Researcher: The target is the SlyX homolog from Hyphomicrobiales, and the binder is a 94-residue minibinder. Everything we discuss, structures and outcomes alike, is computed; none of it has been measured in a laboratory.
Target sequence: MSDETNRITRLEEMLAYQAKTIEELSDQLTEQWKTVEQMRTKLDRLTERFLSLEEQSLDAPAITRPPHY
Starting binder sequence: DDIYKILMKKKKNERDLKILAKIMKKIIIGIRKSEKKAKKMIKKGSGDKDEALKELKKAQKGLDFLQALMKIQKKNVEKDKKLEKKLKKELKKR

Here is the predicted structure of the unmutated complex.
């Protein structure tokens, strides 16, 4: 085998190993996106429950996300 | 050497991907802690309403920051795909 062929083979092996690492990180990113959606939904419900409890209290501050228009 | 330059850019980008993945995992843990704290305060119905609101806002800010980092990570993944194509093209010249 020529030296050039051996050098190209080593480069292709390095690239395959890196491609596997990148794919794993890309898969993690996809799963984290799903996690963020679930967390935002849960947090919105928790915030809504908190504001409902505040409204039931005589001492509740006036907390509105936008000013009413 | 164009091949060497492309390889160095791919290695740097891979390092950035690994670092950002670790940071995002830590942020997720922090958001879950803040959410759990807020949930406990709300469930108790105890009078520390300001602290519950503070934890809810903290969790929300963490989610916004996490989404911004995830957009950067998506760009880093796309950058690797472009570098991979460019490198394969250079290898075919040989």
């Amino acid at each position: 085998m020529s030296d050039e062929t051996n050098r190209i083979t080593r480069l292709e092996e390095m690239l395959a190993y890196q491609a596997k690492t990148i794919e794993e990180l890309s898969d993690q990113l996809t799963e984290q996106w799903k996690t963020v959606e679930q967390m935002r939904t849960k947090l919105d419900r928790l915030t809504e429950r908190f504001l409902s409890l505040e409204e039931q209290s005589l001492d509740a501050p006036a907390i509105t996300r936008p000013p009413h228009y | 050497d164009d091949i060497y330059k492309i390889l160095m850019k791919k290695k740097k980008n891979e390092r950035d991907l690994k670092i950002l993945a670790k940071i995002m995992k830590k942020i997720i843990i922090g958001i879950r802690k803040s959410e759990k704290k807020a949930k406990k305060m709300i469930k108790k119905g105890s009078g520390d309403k300001d602290e519950a609101l503070k934890e809810l806002k903290k969790a929300q800010k963490g989610l916004d920051f996490l989404q911004a980092l995830m957009k950067i990570q998506k760009k880093n993944v796309e950058k690797d795909k472009k570098l991979e194509k460019k490198l394969k093209k250079e290898l075919k010249k040989r």
How does the starting design sit on the target?

Modeller: It is modelled as two long helices joined by a short loop, both lying along the target's helical stretch from about L15 to S57. Binder residues I28, I31, I42, L56, L63 and M70 make a greasy stripe against the target's Q32, W33, V36, M39, L43, L46 and F50. Polar contacts flank it: the binder's K10 and E14 hydrogen-bond to the target's Q18, D64 forms a salt bridge with R40, Q67 hydrogen-bonds to R40, and K49 does the same with S57.

Researcher: The first round is A59S + D64G + Q67M, all on the binder's second helix. A59 touches the target's L43, while D64 and Q67 hold R40.

Modeller: This is a much poorer predicted binder, so the starting design remains the best design so far. The model no longer settles on a confident placement, and the new contacts can't be read. D64G removes the negative charge facing the target's R40, which probably hurts, but the three substitutions can't be separated.

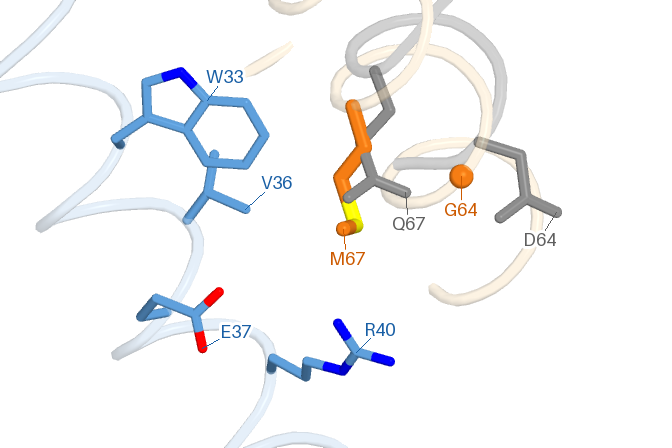
Close-up of Q67M and D64G, with the old side chains in gray, the new ones in orange and the target's W33, V36, E37 and R40 in blue. The close-ups each come from a single predicted structure, whose polar contacts are dashed; a bond that most other predictions lack is treated as absent in the text.

Researcher: Next is E14K + M70I + K71H. E14 is on the first helix, by the target's Q18, T21 and I22; M70 and K71 are on the second, near W33.

Modeller: Together they are predicted to be deleterious, and none is kept. K14 still touches the target's T21 and I22 but loses the hydrogen bond to Q18. I70 keeps L29, W33 and V36 but drops Q32, and H71 finds no steady partner. The binder's K10 also lets go of its hydrogen bonds to Q18. Weaker polar contact with Q18 may be part of the cause.

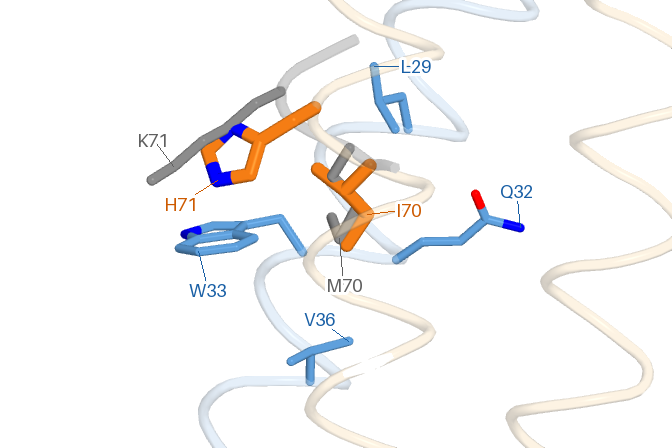
Close-up of M70I and K71H beside the target's L29, Q32, W33 and V36.

Researcher: What about Y4E + L53K + M70L? Y4 has no steady contact, L53 lies on the target's F50, and M70 spans L29, Q32, W33 and V36.

Modeller: The variant is a better predicted binder, and all three substitutions carry forward. E4 forms a salt bridge with the target's R7, K53 stays against F50, and L70 keeps everything but L29. Some contacts with Q18 disappear, so the gain isn't uniform. Pairing opposite charges at R7 is a plausible contributor, though no variant isolates it.

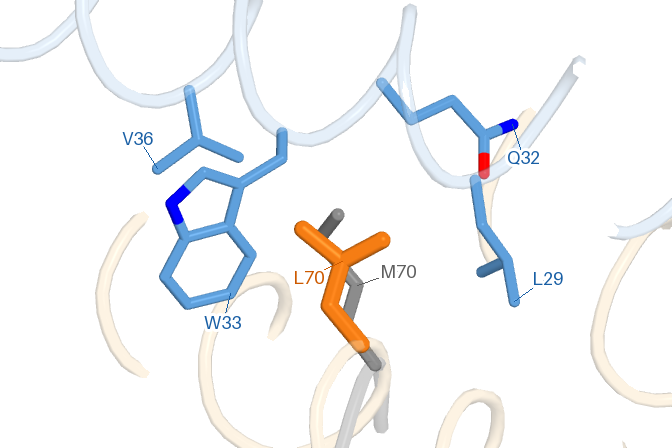
Close-up of M70L beside the target's L29, Q32, W33 and V36.

Researcher: On that new best, the round is A59V + Q60K + D80M. A59 and Q60 meet the target's L43, Q60 also hydrogen-bonds to T47, and D80 lies on I22.

Modeller: A large predicted loss follows, and the best design so far is unchanged. V59 and K60 still reach L43, and M80 still reaches I22, but the bond to T47 is gone. Elsewhere, the binder's L7, E14 and L17 lose contacts with the target's M14, Q18 and L25. These changes don't fully explain so large a drop.

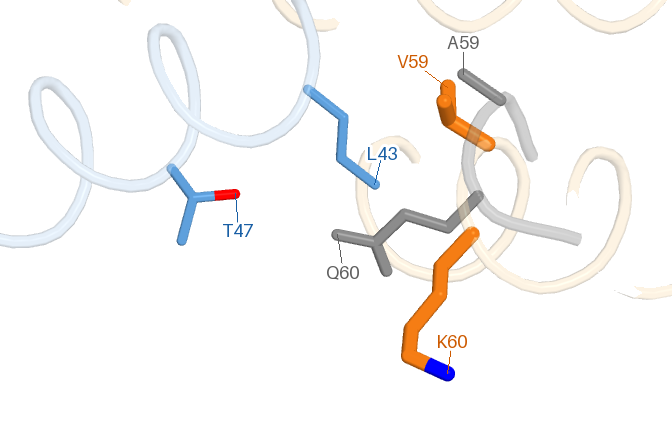
Close-up of Q60K and A59V beside the target's L43 and T47.

Researcher: Now A21M + K49Y + L63D. A21 has no steady contact, K49 touches the target's F50 and E54 and hydrogen-bonds to S57, and L63 lies among V36, M39 and R40.

Modeller: As a predicted binder this is much poorer, and nothing is carried over. No placement is confident enough to show what replaces the old contacts. L63D puts a charge where a greasy side chain met V36 and M39, a likely fault, but K49Y also removes a positive charge and may share the blame.

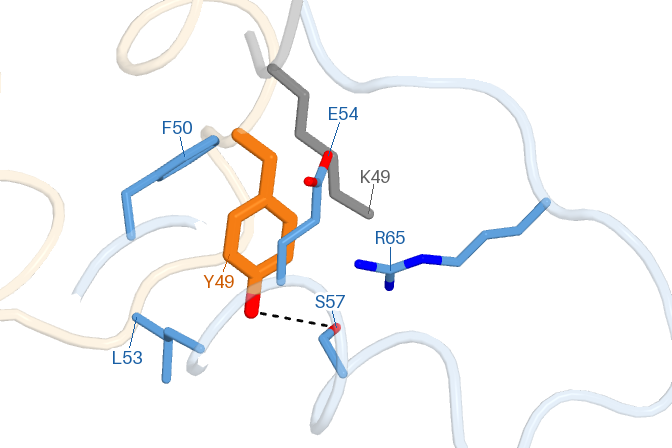
Close-up of K49Y beside the target's F50, L53, E54, S57 and R65.

Researcher: The next pair is S46Q + L66V. S46 is in the loop, away from the target, and L66 rests on the target's V36.

Modeller: Predicted to be neutral, the pair is not adopted. Q46 still has no steady contact, and V66 still meets V36. Valine is smaller than leucine but just as greasy, which probably explains why little changes.

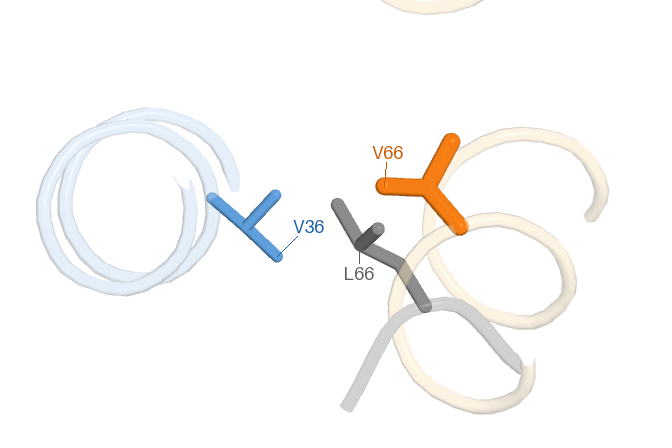
Close-up of L66V beside the target's V36.

Researcher: L66V returns, now as A59L + L66V. Both positions are on the second helix, facing the target's L43 and V36.

Modeller: This is a better predicted binder, and both substitutions carry forward. L59 and V66 keep their partners, while the binder's K10 regains L15, and M24 and I28 regain Q32. A few contacts go, including L63 with V36. Since L66V is neutral in the previous round, A59L is the likelier source of the gain, perhaps because leucine offers L43 more greasy surface than alanine.

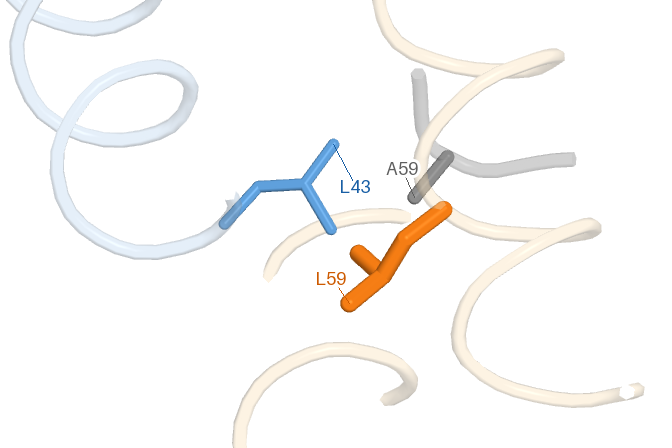
Close-up of A59L beside the target's L43.

Researcher: From there, take L70M + K74E + D80R, all on the second helix. L70 covers the target's L29, Q32, W33 and V36, K74 only grazes L29, and D80 touches I22.

Modeller: The trio is predicted to be beneficial and becomes the best design so far. M70, the starting residue again, keeps all four partners. E74 makes fuller contact with L29, and R80 keeps I22 while adding a hydrogen bond to the target's Q18. The longer, polar arginine may suit Q18 better than aspartate does, but the gain belongs to the group.

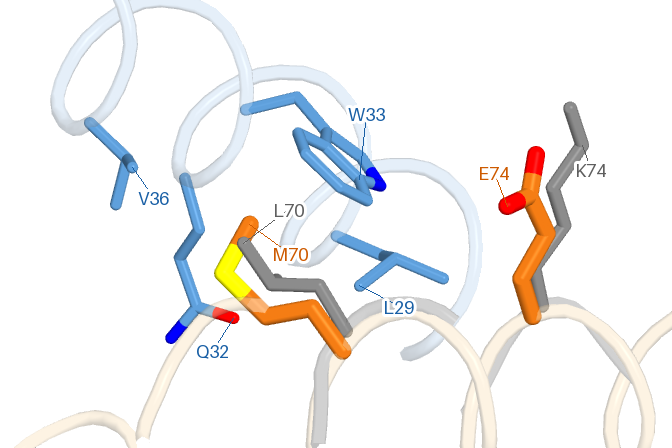
Close-up of L70M and K74E beside the target's L29, Q32, W33 and V36.

Researcher: Consider E35Q + A38M + K88M. E35 pairs with the target's K42, A38 skims L46, and K88 skims L15 near the far end of the second helix.

Modeller: The computed result is a much poorer binder, so the previous design stands. The model offers no trustworthy placement, leaving the new contacts unknown. E35Q gives up a charge opposite K42, and the two methionines add bulk, but nothing here says which matters.

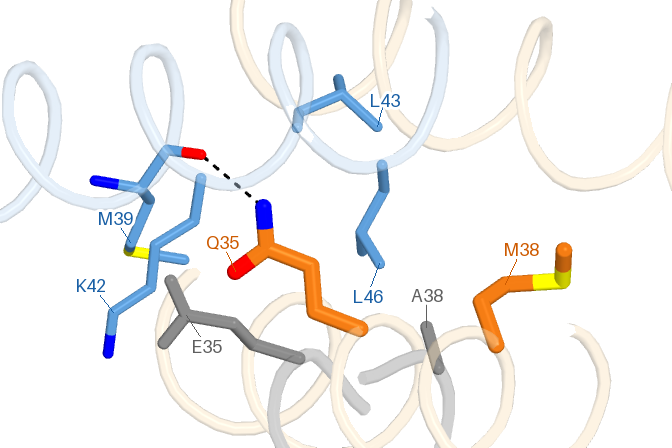
Close-up of E35Q and A38M beside the target's M39, K42, L43 and L46.

Researcher: Then K11E + S46Q. K11 is on the first helix, just brushing the target's Q18; S46 is the loop residue again.

Modeller: Predicted to be deleterious, the pair is left out. E11 has no steady contact. The binder's K10 gains a hydrogen bond to Q18, but L7 loses its backbone hydrogen bond to that residue and its contact with L15, and E4 leaves L11. S46Q looks harmless in its earlier round, so the charge reversal at K11 is the likelier problem, though the background has changed since.

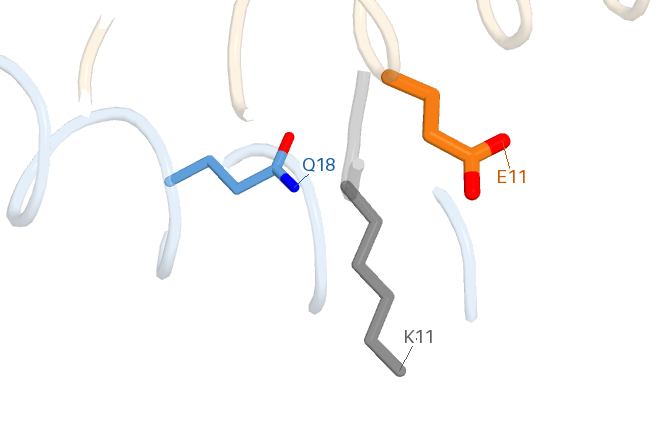
Close-up of K11E beside the target's Q18.

Researcher: How does L17F + L63H + E74R fare? L17 touches the target's L25, L63 lies on M39, R40 and L43, and E74 on L29.

Modeller: Much worse, by prediction, and all three are dropped. Again no confident placement emerges. Histidine is more polar than leucine and probably suits M39 and L43 less well, but the phenylalanine and the charge reversal at E74 could matter too.

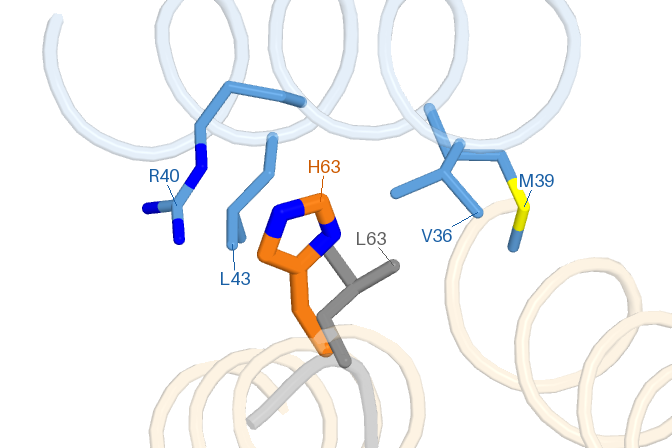
Close-up of L63H beside the target's V36, M39, R40 and L43.

Researcher: The following round is E35Q + K43E + Q67L. E35 pairs with the target's K42, K43 has no steady contact, and Q67 touches W33 and V36 and hydrogen-bonds to R40.

Modeller: The combination is predicted to be neutral, and the best design so far is kept. Q35 swaps its salt bridge for a hydrogen bond to the backbone of the target's M39, and E43 gains a salt bridge with R49. L67 loses the bond to R40 but still covers W33 and V36. New polar contacts may offset the lost ones.

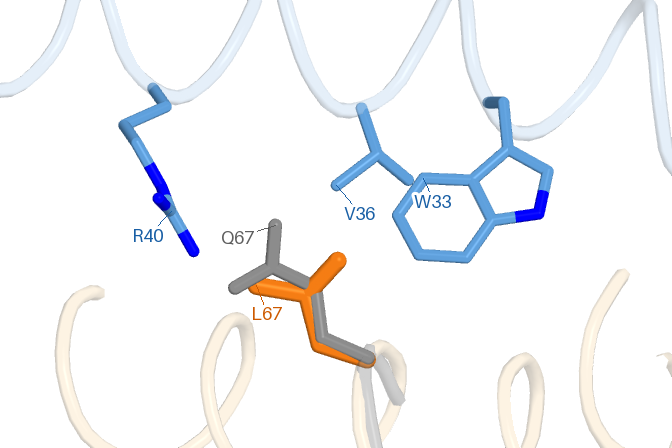
Close-up of Q67L beside the target's W33, V36 and R40.

Researcher: Q67 changes again in K49S + Q67E. K49 hydrogen-bonds to the target's S57 at the start of the second helix.

Modeller: Here the predicted loss is large, and neither substitution is adopted. E67 keeps W33 and V36 and turns its R40 contact into a salt bridge. S49 touches F50 but loses S57, and the binder's L7 loses M14 and L15. Because glutamate's charge suits R40, K49S seems the likelier weak point, but the pair isn't split.

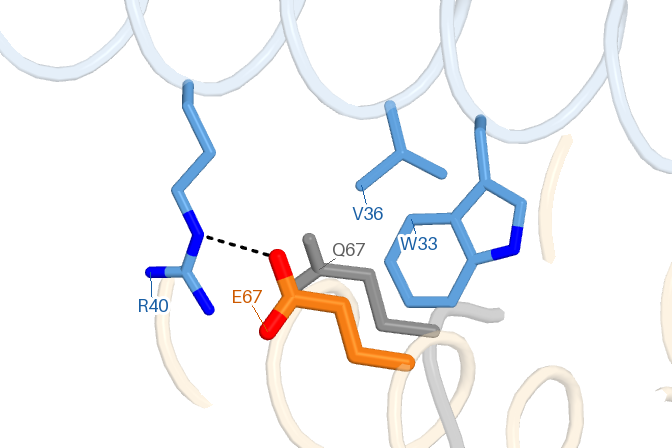
Close-up of Q67E beside the target's W33, V36 and R40.

Researcher: Next come A38Q + K49Q + K88W. A38 and K88 still only skim the target's L46 and L15, and K49 holds S57.

Modeller: This is another much poorer predicted binder, with no confident placement, and the design stays as it was. Glutamine at 49 is polar but lacks lysine's charge, which may count against it. The old contacts of A38 and K88 are too slight to explain much.

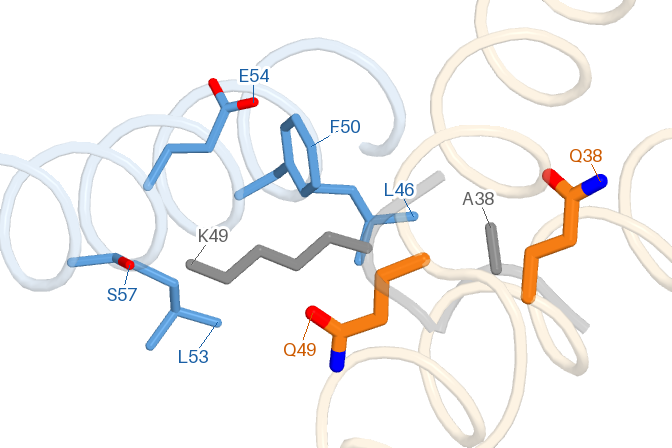
Close-up of A38Q and K49Q, with the variant laid onto the earlier design's pose, beside the target's L46, F50, L53, E54 and S57.

Researcher: The round after is K18H + V77Y + K81H. K18 touches the target's L25, V77 touches S26, and K81 has a salt bridge with E23 and a hydrogen bond to S26.

Modeller: It is a poorer predicted binder, despite what Y77 gains: contacts with I22, L25 and L29, plus hydrogen bonds to the backbone of I22 and S26. H18 keeps L25, but H81 loses both its partners, and the binder's D1 and E4 lose their salt bridges with the target's R7. Lost charge pairing probably outweighs the new tyrosine contacts. Nothing carries forward.

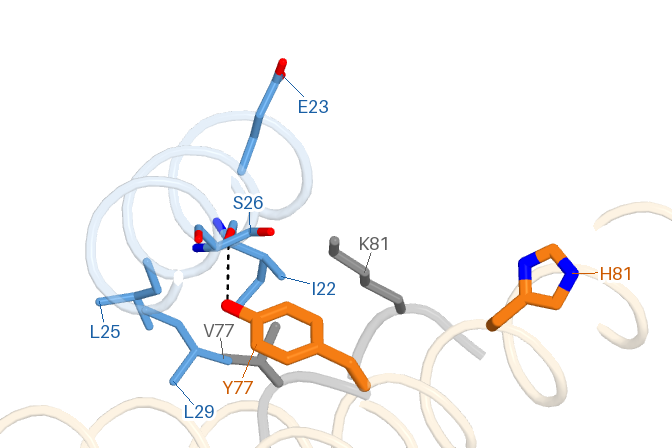
Close-up of V77Y and K81H beside the target's I22, E23, L25, S26 and L29.

Researcher: What of E14R + E35D + K71R? E14 touches the target's T21, E35 pairs with K42, and K71 lies on W33.

Modeller: Together these are predicted to be strongly deleterious, and all are set aside. R14 moves from T21 to Q18, the shorter D35 hardly reaches K42, and R71 stays on W33. Losing the salt bridge to K42 is tolerated in the E35Q + K43E + Q67L round, so it is unlikely to be the whole story. The contacts leave the size of the drop unexplained.

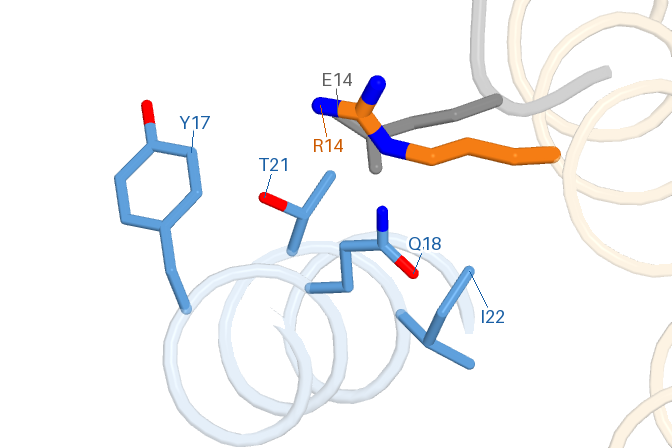
Close-up of E14R beside the target's Y17, Q18, T21 and I22.

Researcher: Now I42P + V77I + R80Y. I42 lies on the target's L46, R49 and F50 near the end of the first helix, V77 on S26, and R80 on I22 with a hydrogen bond to Q18.

Modeller: The model predicts a much poorer binder, so the best design so far is retained. P42 loses all three partners and only skims L53. I77 adds L25 and L29, while Y80 keeps I22 but not the bond to Q18. Proline fits poorly within a helix, so I42P is a strong suspect, though not an isolated one.

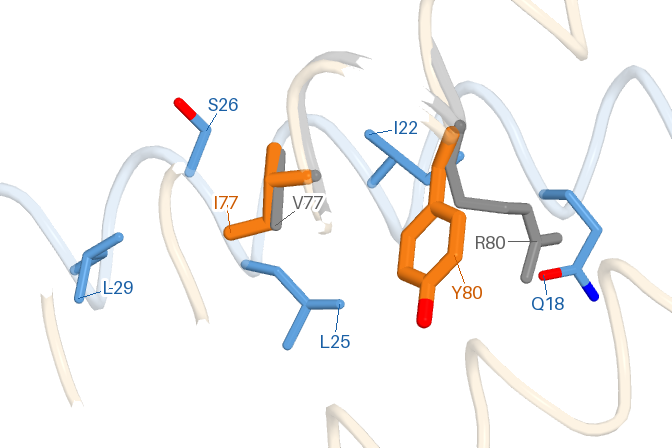
Close-up of V77I and R80Y beside the target's Q18, I22, L25, S26 and L29.

Researcher: And K25D + A52K + Q67D? K25 skims the target's Q32, A52 touches F50, and Q67 holds W33, V36 and R40.

Modeller: No real change: the set is predicted to be neutral and isn't adopted. D25 hydrogen-bonds to Q28 and Q32, and K52 stays on F50. D67 only skims W33 and R40, and K49 loses its hydrogen bond to S57. The new polar contacts of D25 may compensate.

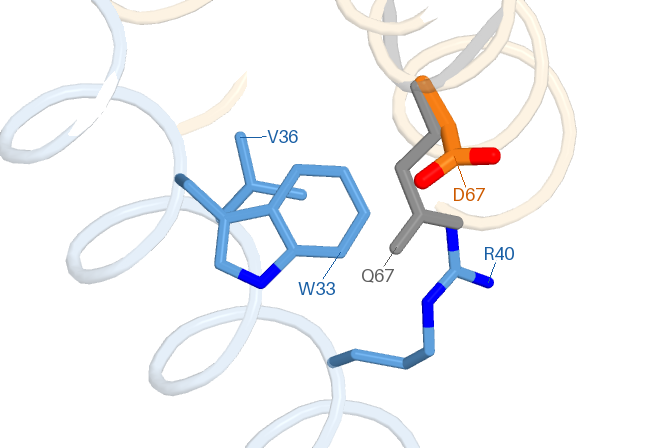
Close-up of Q67D beside the target's W33, V36 and R40.

Researcher: That is the last round. Which design is the overall best?

Modeller: The one from the L70M + K74E + D80R round, a much better predicted binder than the start. It differs from the start by Y4E, L53K, A59L, L66V, K74E and D80R, with methionine back at position 70.
Final binder sequence: DDIEKILMKKKKNERDLKILAKIMKKIIIGIRKSEKKAKKMIKKGSGDKDEAKKELKKLQKGLDFVQALMKIQEKNVEKRKKLEKKLKKELKKR

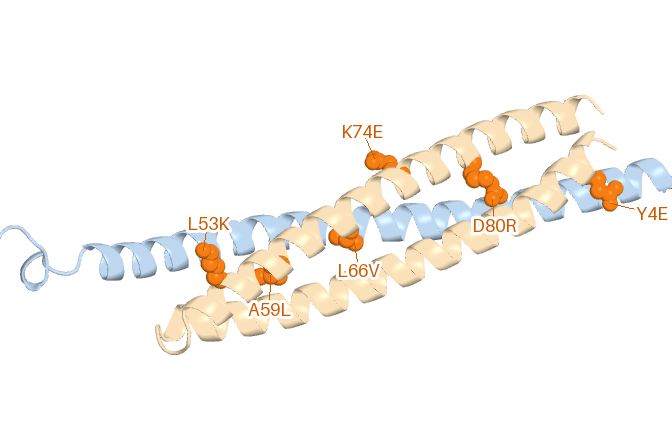
The whole final complex, with the target in pale blue, the binder in pale orange and the side chains that differ from the start as orange spheres.

Researcher: What does this target want from a binder?

Modeller: The predictions favor a continuous greasy stripe on both helices. Binder residues I28, I31, I42, L56, L59, L63 and M70 carry it, against the target's W33, V36, M39, L43, L46 and F50. Position 63 is best left as leucine, since aspartate and histidine both appear in large predicted losses. Leucine is the favored choice at 59, where serine and valine occur only in losing groups. Position 70 accepts leucine or methionine, and 66 accepts valine.

Around the stripe, matched charge and polarity are favored: E4 toward the target's R7, D64 toward R40, K81 toward E23, and R80 toward Q18. Keeping E14 and K49 is also the safer choice. Lysine or arginine at 14 appears only in poorer variants, and tyrosine, serine or glutamine at 49 only in much poorer ones. The reason at 49 stays open, because its bond to S57 also vanishes in a neutral round.

Some positions look forgiving. Q67 can become leucine or aspartate, and E35 glutamine, in groups predicted to be neutral; lysine is tolerated at 52 and 53, beside F50.

What to avoid is charged or strongly polar side chains within the greasy stripe, proline inside a helix, and the loss of several charge pairs at once. Changes at A38 and K88 also deserve caution, but they always occur together, so their separate effects are unknown.